Scientist: The target is ribonuclease H.

Target sequence: MGEYVVVYTDGCCCGNGRRRARAGIGVYWGPGHPLNVGMRLPGRQTNQRAEIHAACKAIAQARAQNITKLALYTDSMFTINGITSWVQGWKENGWRTSTGKAVTNKEDFMELDRLVQGVDVRWVLRAEKPGNSGAARPACQEQLKLLVLETRLLCLWKS

Starting binder sequence: QDFREYVDEAAEAAKEFAKEFKLTSSNRKFLDFEARQLVRRRVSREEMREDLRTMAEQLADHQ

Predicted complex (target, then binder):
Amino acid sequence: MGEYVVVYTDGCCCGNGRRRARAGIGVYWGPGHPLNVGMRLPGRQTNQRAEIHAACKAIAQARAQNITKLALYTDSMFTINGITSWVQGWKENGWRTSTGKAVTNKEDFMELDRLVQGVDVRWVLRAEKPGNSGAARPACQEQLKLLVLETRLLCLWKS
Amino acid sequence: QDFREYVDEAAEAAKEFAKEFKLTSSNRKFLDFEARQLVRRRVSREEMREDLRTMAEQLADHQ
Repeated sequence: MGEYVVVYTDGCCCGNGRRRARAGIGVYWGPGHPLNVGMRLPGRQTNQRAEIHAACKAIAQARAQNITKLALYTDSMFTINGITSWVQGWKENGWRTSTGKAVTNKEDFMELDRLVQGVDVRWVLRAEKPGNSGAARPACQEQLKLLVLETRLLCLWKS
Repeated sequence: QDFREYVDEAAEAAKEFAKEFKLTSSNRKFLDFEARQLVRRRVSREEMREDLRTMAEQLADHQ
């Protein structure tokens, strides 16, 4: 019955204004899980793209595994609010802000919206609050940090 | 020292953009949370400010 599979995601982006920023994503399914991944963010290297695409990767992996109910943990309120609240209006108005400009991260949210179709995704904000840590487990957080850190080190090395 | 200055700069930017876009107190807290995440990830100062401004604009569009 409707039990949700848990996944943890994180994005990172670092760099200076003169050189290309370097971004990576991490997805953590559990200890030793073969789908755990830390990888460089494809395309433009920005923090918001990294957060959004970490979720995209997790959902794409879930779809490939025929997982239909997914509890996705992220610390990006921007990603959560975007996909759960703002995308609906953007699809109806042609992806424009109230001033008529193109929505920042339009393409990234379009991909996320495409991927969530067919998966019941419950979005969980990873909070630092003790006692409510059902949303974030210490061991899972530590493994996610390692996956993301490894990705950042690879980006620094190649610069 | 440099990290503390970055933390302070992020908090000041969130305050600046919350005021500029006349955010509600709830949306100000959203922006403060996001500022802390940007700092934790060591996002560049320029990108941090751009992200916070973009988020503030989107929040204002939906409040």

Colleague: Every structure and outcome here is a computed prediction, untested by experiment.

Scientist: How does binding shift with histidine in place of Arg40 and leucine in place of Arg41, in the binder's second helix?

Colleague: Sharply downward, by prediction, with no reliable pose. Both arginines form salt bridges to the target's Asp75, and Arg41 also reaches Asp10 and Glu51. The replacements probably leave this acidic patch without a positive partner.

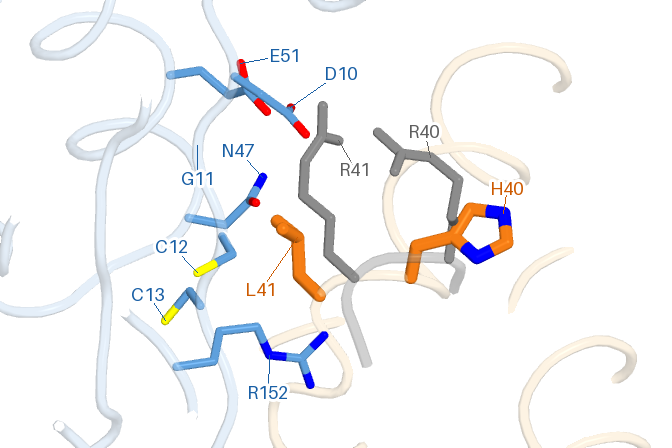
Leucine in place of Arg41 and histidine in place of Arg40, overlaid on the earlier pose near target Asp10 and Glu51, with old side chains gray, new ones orange and target residues blue. Each close-up shows one of several predicted models, with close polar atoms joined by dashes; the text goes by what most predictions agree on, which may be fewer bonds.

Scientist: What's the effect of glutamine in place of Phe33 and glutamate in place of Gln37, in that same helix?

Colleague: Strongly negative, with no dependable pose predicted. Phe33 rests against the target's Asp75, Met77 and Leu125, while Gln37 grazes Asp75 and Glu128. Losing the ring and adding an acid near acids could both hurt.

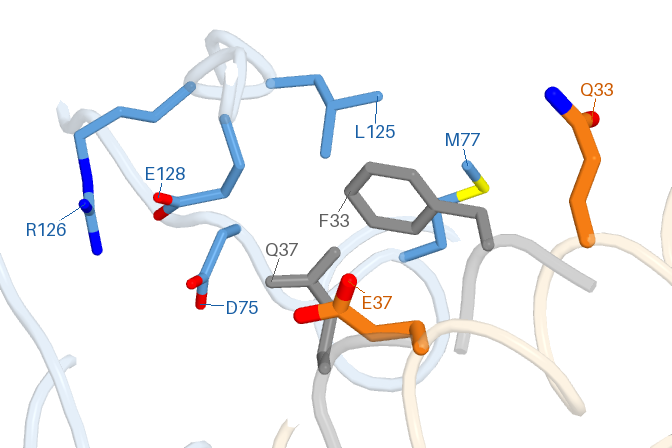
Glutamine in place of Phe33 and glutamate in place of Gln37, near target Asp75, Met77 and Leu125.

Scientist: Is alanine in place of Met55 with glutamate in place of Gln58, in the third helix, a gain or a loss?

Colleague: A large predicted loss. Ala55 keeps methionine's contact with the target's Phe78 but misses Gln48. Glu58 still lies against the target's Trp86 and Trp90, where a charge may be unwelcome. Binder Glu34 also loses its backbone hydrogen bonds to target Met77 and Phe78.

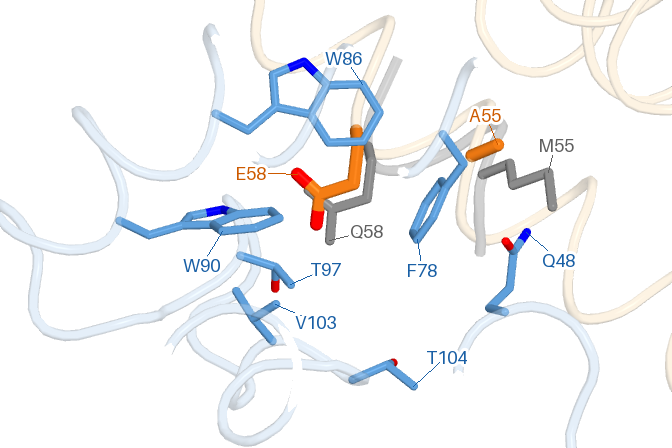
Alanine in place of Met55 and glutamate in place of Gln58, near target Phe78, Trp86 and Trp90.

Scientist: How does binding shift with asparagine in place of Gln37 and lysine in place of Leu38?

Colleague: Downward, in the prediction. Asn37 hydrogen-bonds to the backbone of the target's Asp75, and Lys38 trades leucine's packing against Asn47 for a hydrogen bond to Gln48. Binder Met55 loses touch with Gln48. The new bonds apparently don't repay the lost packing.

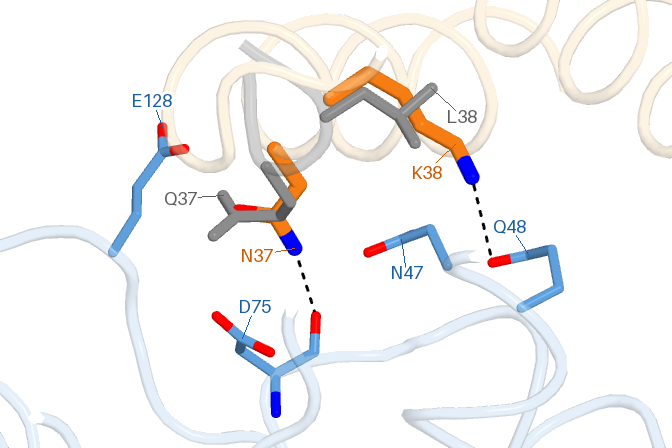
Asparagine in place of Gln37 and lysine in place of Leu38, near target Asn47, Gln48 and Asp75.

Scientist: What's the effect of glycine in place of Glu34, lysine in place of Gln37 and methionine in place of Ser44?

Colleague: Very negative, with no convincing pose computed. Glycine removes Glu34's side chain from the target's Met77 and Phe78 backbone and may loosen the second helix. Gln37 and the loop residue Ser44 hardly meet the target, but their replacements could contribute.

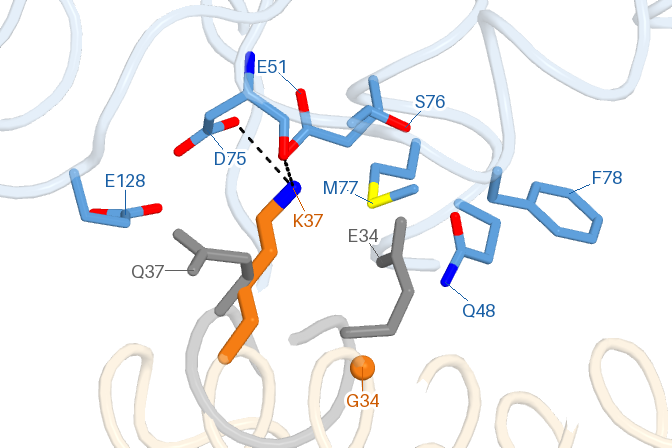
Glycine in place of Glu34 and lysine in place of Gln37, near target Asp75, Met77 and Phe78.

Scientist: Is asparagine in place of Arg40, leucine in place of Val43 and isoleucine in place of Gln58 a gain or a loss?

Colleague: A heavy predicted loss, leaving the pose uncertain. Asparagine cannot keep Arg40's salt bridge to the target's Asp75. The other replacements alter loop packing against target Asn47 and helix packing against the tryptophans, so the cause is unresolved.

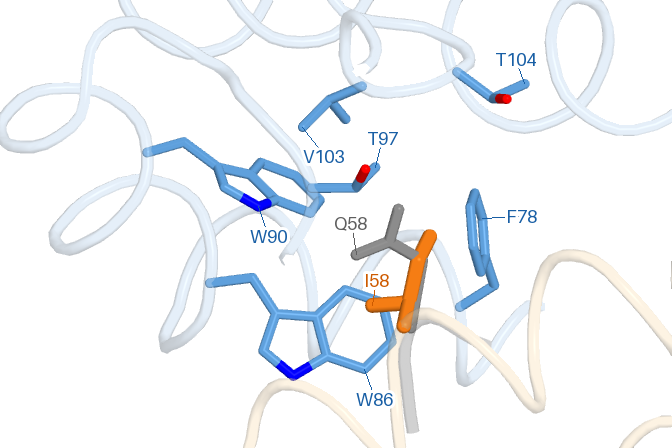
Isoleucine in place of Gln58, near target Phe78, Trp86 and Trp90.

Scientist: How does binding shift with glutamine in place of Glu34 and phenylalanine in place of His62?

Colleague: Far downward, with no trustworthy pose predicted. Glutamine keeps Glu34's size but lacks the charge that may strengthen its hydrogen bonds. His62, near the binder's end, sits against the target's Trp86 and Trp90, where a larger, nonpolar ring might fit differently.

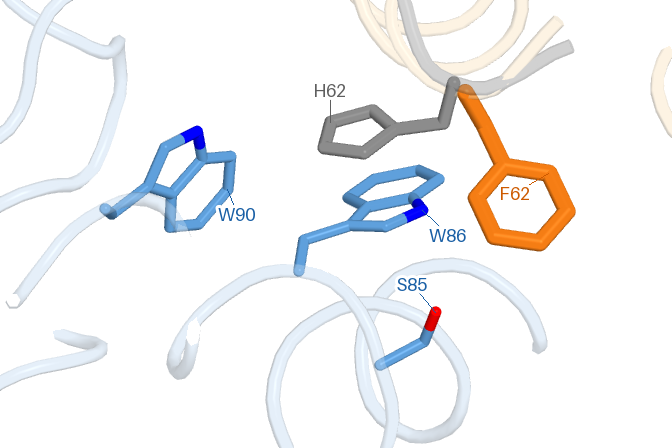
Phenylalanine in place of His62, overlaid on the earlier pose near target Ser85, Trp86 and Trp90.

Scientist: What's the effect of tyrosine in place of Arg42 and isoleucine in place of Gln58?

Colleague: About neutral, by prediction, so the starting design remains the running best. Loop position 42 only brushes the target's Cys13 and Cys14 either way. Ile58 keeps the tryptophan contacts and adds target Phe78. It seems tolerated, which points suspicion at its companions in the earlier mutant.

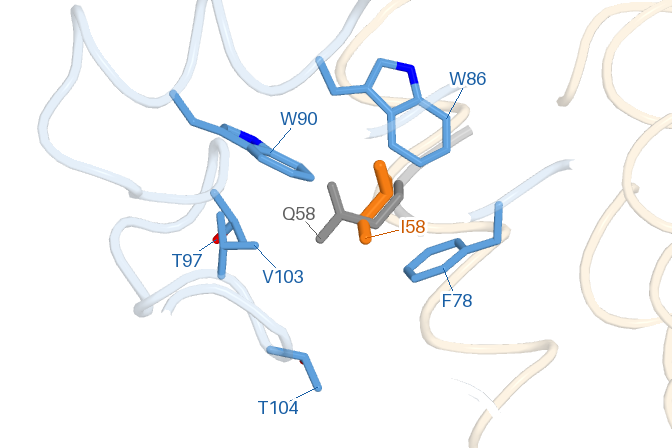
Isoleucine in place of Gln58, beside target Phe78, Trp86 and Trp90.

Scientist: Is isoleucine in place of Arg41, tyrosine in place of Val43 and valine in place of Asp61 a gain or a loss?

Colleague: A large predicted loss, without a settled pose. Isoleucine offers the acidic patch no charge, and valine's side chain cannot reproduce Asp61's hydrogen bonds to the target's Ser98. Tyrosine may also crowd target Asn47.

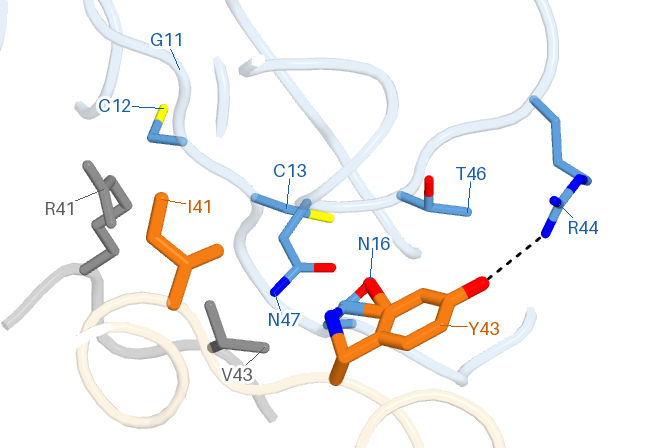
Isoleucine in place of Arg41 and tyrosine in place of Val43, near target Gly11, Thr46 and Asn47.

Scientist: How does binding shift with serine in place of Phe33 and valine in place of Arg41?

Colleague: Steeply downward, and the predicted pose is unreliable. Serine is probably too small to cover the target's Met77 and Leu125, and valine again puts a hydrocarbon where a positive charge meets acids.

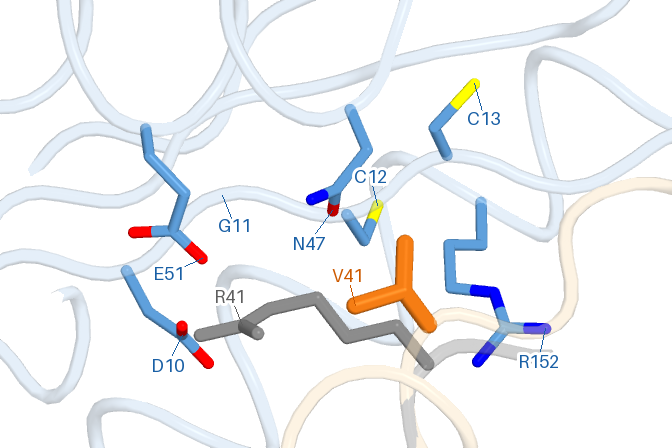
Valine in place of Arg41, overlaid on the earlier pose near target Asp10, Gly11 and Glu51.

Scientist: What's the effect of leucine in place of Phe30 and glutamine in place of Glu34?

Colleague: Strongly negative, with no firm pose computed. Leucine offers less surface than Phe30, in the second helix, presents to the target's Met77 and Asn81. Gln34 recurs with a different companion, suggesting that the lost charge matters.

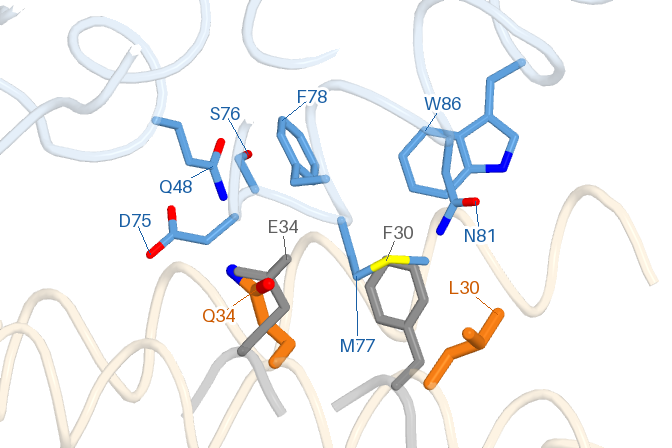
Leucine in place of Phe30 and glutamine in place of Glu34, near target Met77, Phe78 and Asn81.

Scientist: Is asparagine in place of Val43, phenylalanine in place of Met55 and valine in place of Gln58 a gain or a loss?

Colleague: A severe predicted loss, with no clear pose. Asparagine makes the contact with target Asn47 polar, phenylalanine may be too bulky beside target Phe78, and valine favors helices poorly. Their effects can't be separated.

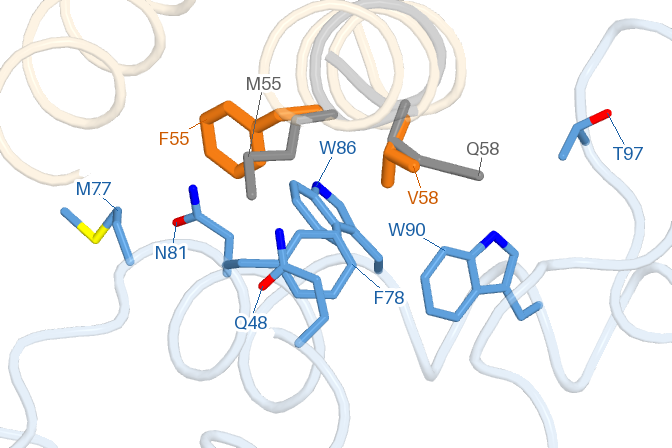
Phenylalanine in place of Met55 and valine in place of Gln58, near target Phe78, Trp86 and Trp90.

Scientist: How does binding shift with glycine in place of Ser44 and histidine in place of Met55?

Colleague: Upward, by prediction, and this mutant becomes the running best. His55 gives up the target's Gln48 but nestles against Met77, Phe78 and Trp86 and hydrogen-bonds to Asn81. A ring with polar nitrogens plausibly suits that mixed surface. Binder Asp51 gains a hydrogen bond to target Asn47. Gly44 loses serine's faint contact with target Gly15, though it might ease the loop's turn.

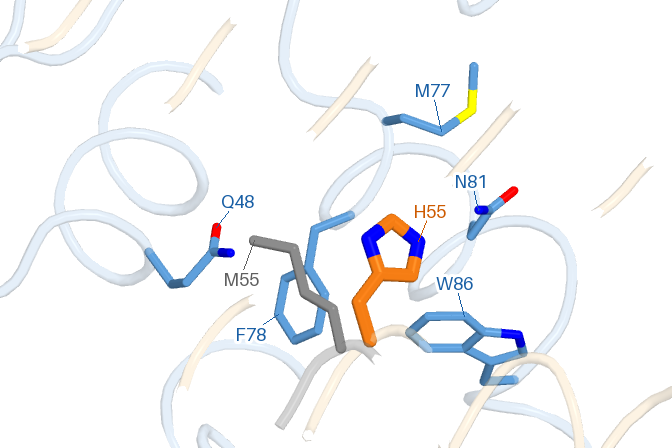
Histidine in place of Met55, near target Met77, Phe78, Asn81 and Trp86.

Scientist: On that running best, what's the effect of alanine in place of Glu34, alanine in place of Arg40 and methionine in place of Glu57?

Colleague: Very negative, with no credible pose predicted. The alanines remove Glu34's hydrogen bonding and Arg40's salt bridge to the target's Asp75. Those seem likelier causes than replacing Glu57, which only skims target Thr97 and Thr99.

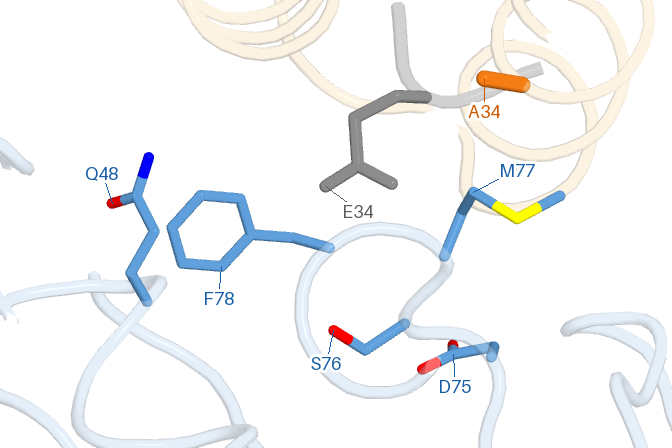
Alanine in place of Glu34, near target Ser76, Met77 and Phe78.

Scientist: Is isoleucine in place of Ala13 with glutamine in place of Asp51 a gain or a loss?

Colleague: A large predicted loss, with the pose in doubt. Asp51, in the third helix, bonds to the target's Asn47 and touches Gln48, and longer, neutral glutamine may fit less well. Ala13, in the first helix, has no lasting target contact, so isoleucine might instead disturb the binder's fold.

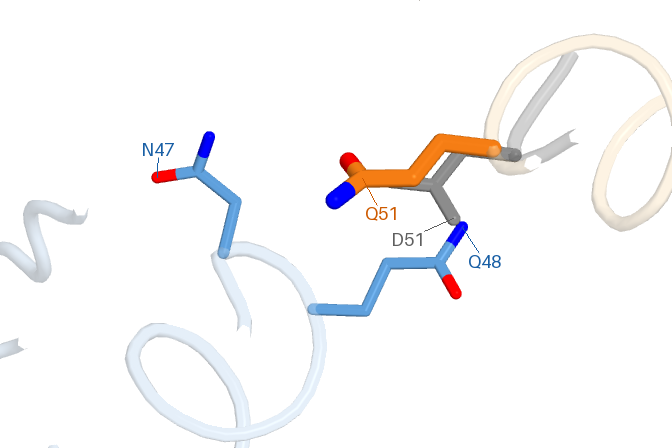
Glutamine in place of Asp51, near target Asn47 and Gln48.

Scientist: How does binding shift with tyrosine in place of Phe33 and glutamine in place of Asp51?

Colleague: Far downward, as modelled. Tyr33 still packs against the target's Asp75 and Leu125 and adds a hydrogen bond to Asp75's backbone. Gln51 swaps the bond to target Asn47 for a backbone bond with Gln48, and binder Glu34 loses its bonds to the target backbone. These contacts don't clearly explain so large a drop.

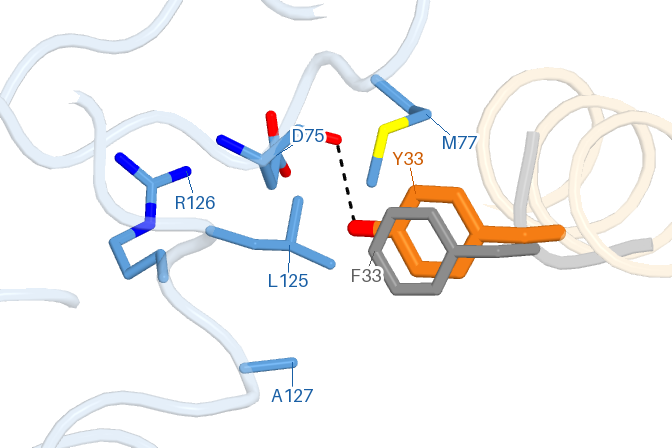
Tyrosine in place of Phe33, near target Asp75, Met77 and Leu125.

Scientist: What's the effect of tyrosine in place of Phe33, lysine in place of Arg41 and alanine in place of Gln58?

Colleague: Positive, by prediction, and all three carry into the new running best. Tyr33 bonds to the backbone of the target's Asp75 and packs against Met77 and Leu125. Lys41 keeps the salt bridges to target Glu51 and Asp75, and regains Asp10 and the Gly11 backbone, which arginine lacks in the previous running best. Its compact charged tip may fit better. Ala58 keeps target Trp86 but releases Trp90. Glu34's bonds to the target backbone vanish here too, so they appear dispensable. No single replacement can take the credit.

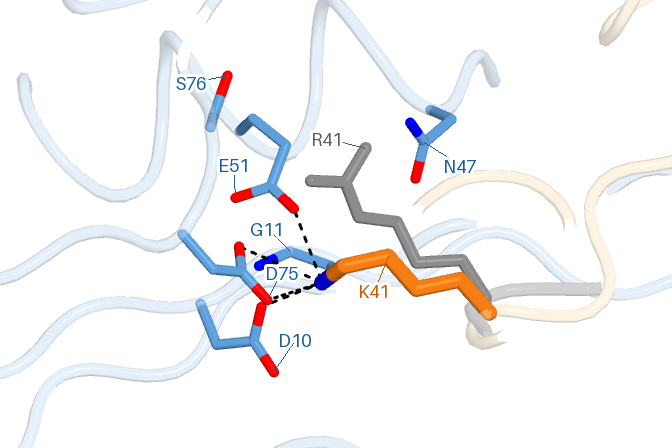
Lysine in place of Arg41, near target Asp10, Gly11, Glu51 and Asp75.

Scientist: Is aspartate in place of Phe30, leucine in place of Val43 and glutamine in place of Asp51 a gain or a loss?

Colleague: A predicted loss. Asp30 still touches the target's Met77 and adds a hydrogen bond to Asn81, but a charge may suit methionine poorly. Leu43 retains the contact with target Asn47, Gln51 adds a backbone bond with Gln48, and binder Glu47 loses its packing against target Thr46.

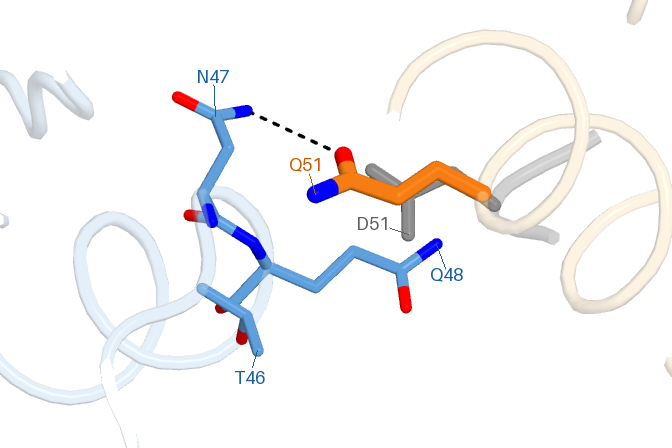
Glutamine in place of Asp51, near target Thr46, Asn47 and Gln48.

Scientist: Which design is best overall?

Colleague: The one carrying Tyr33, Lys41, Gly44, His55 and Ala58. It has a confidently modelled interface and far better predicted binding than the start.

Final sequence: QDFREYVDEAAEAAKEFAKEFKLTSSNRKFLDYEARQLVRKRVGREEMREDLRTHAEALADHQ

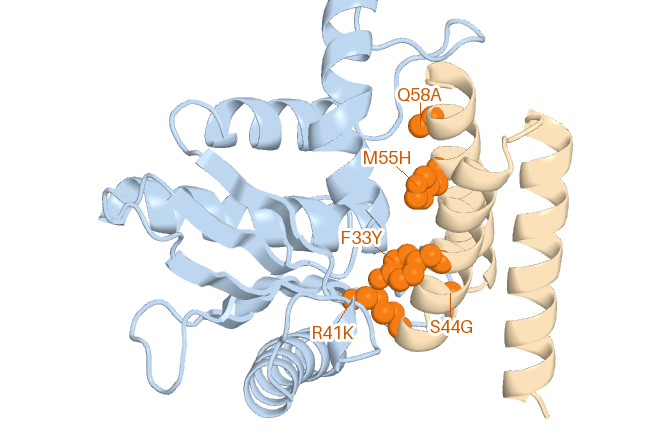
The final complex, with the target pale blue, the binder pale orange and side chains that differ from the start as orange spheres.

Scientist: What does this target want from a binder?

Colleague: The predictions favor positive charges at binder positions 40 and 41, with arginine meeting the target's Asp75 and Glu128 and lysine meeting Asp10, Glu51 and Asp75. They favor aromatic rings at 30 and 33 over target Met77, and histidine at 55, where packing against Phe78 and Trp86 combines with bonding to Asn81. Position 58 can be small and uncharged, while binder Leu59 and His62 cover target Trp86 and Asp61 bonds to target Ser98.

They also favor keeping the binder's Val43, Asp51 and Glu34, which finally bonds to target Gln48. Avoid neutral side chains at 40 and 41, small polar ones at 33, and reliance on extra hydrogen bonds alone. Since every mutant combines replacements, each preference remains an inference.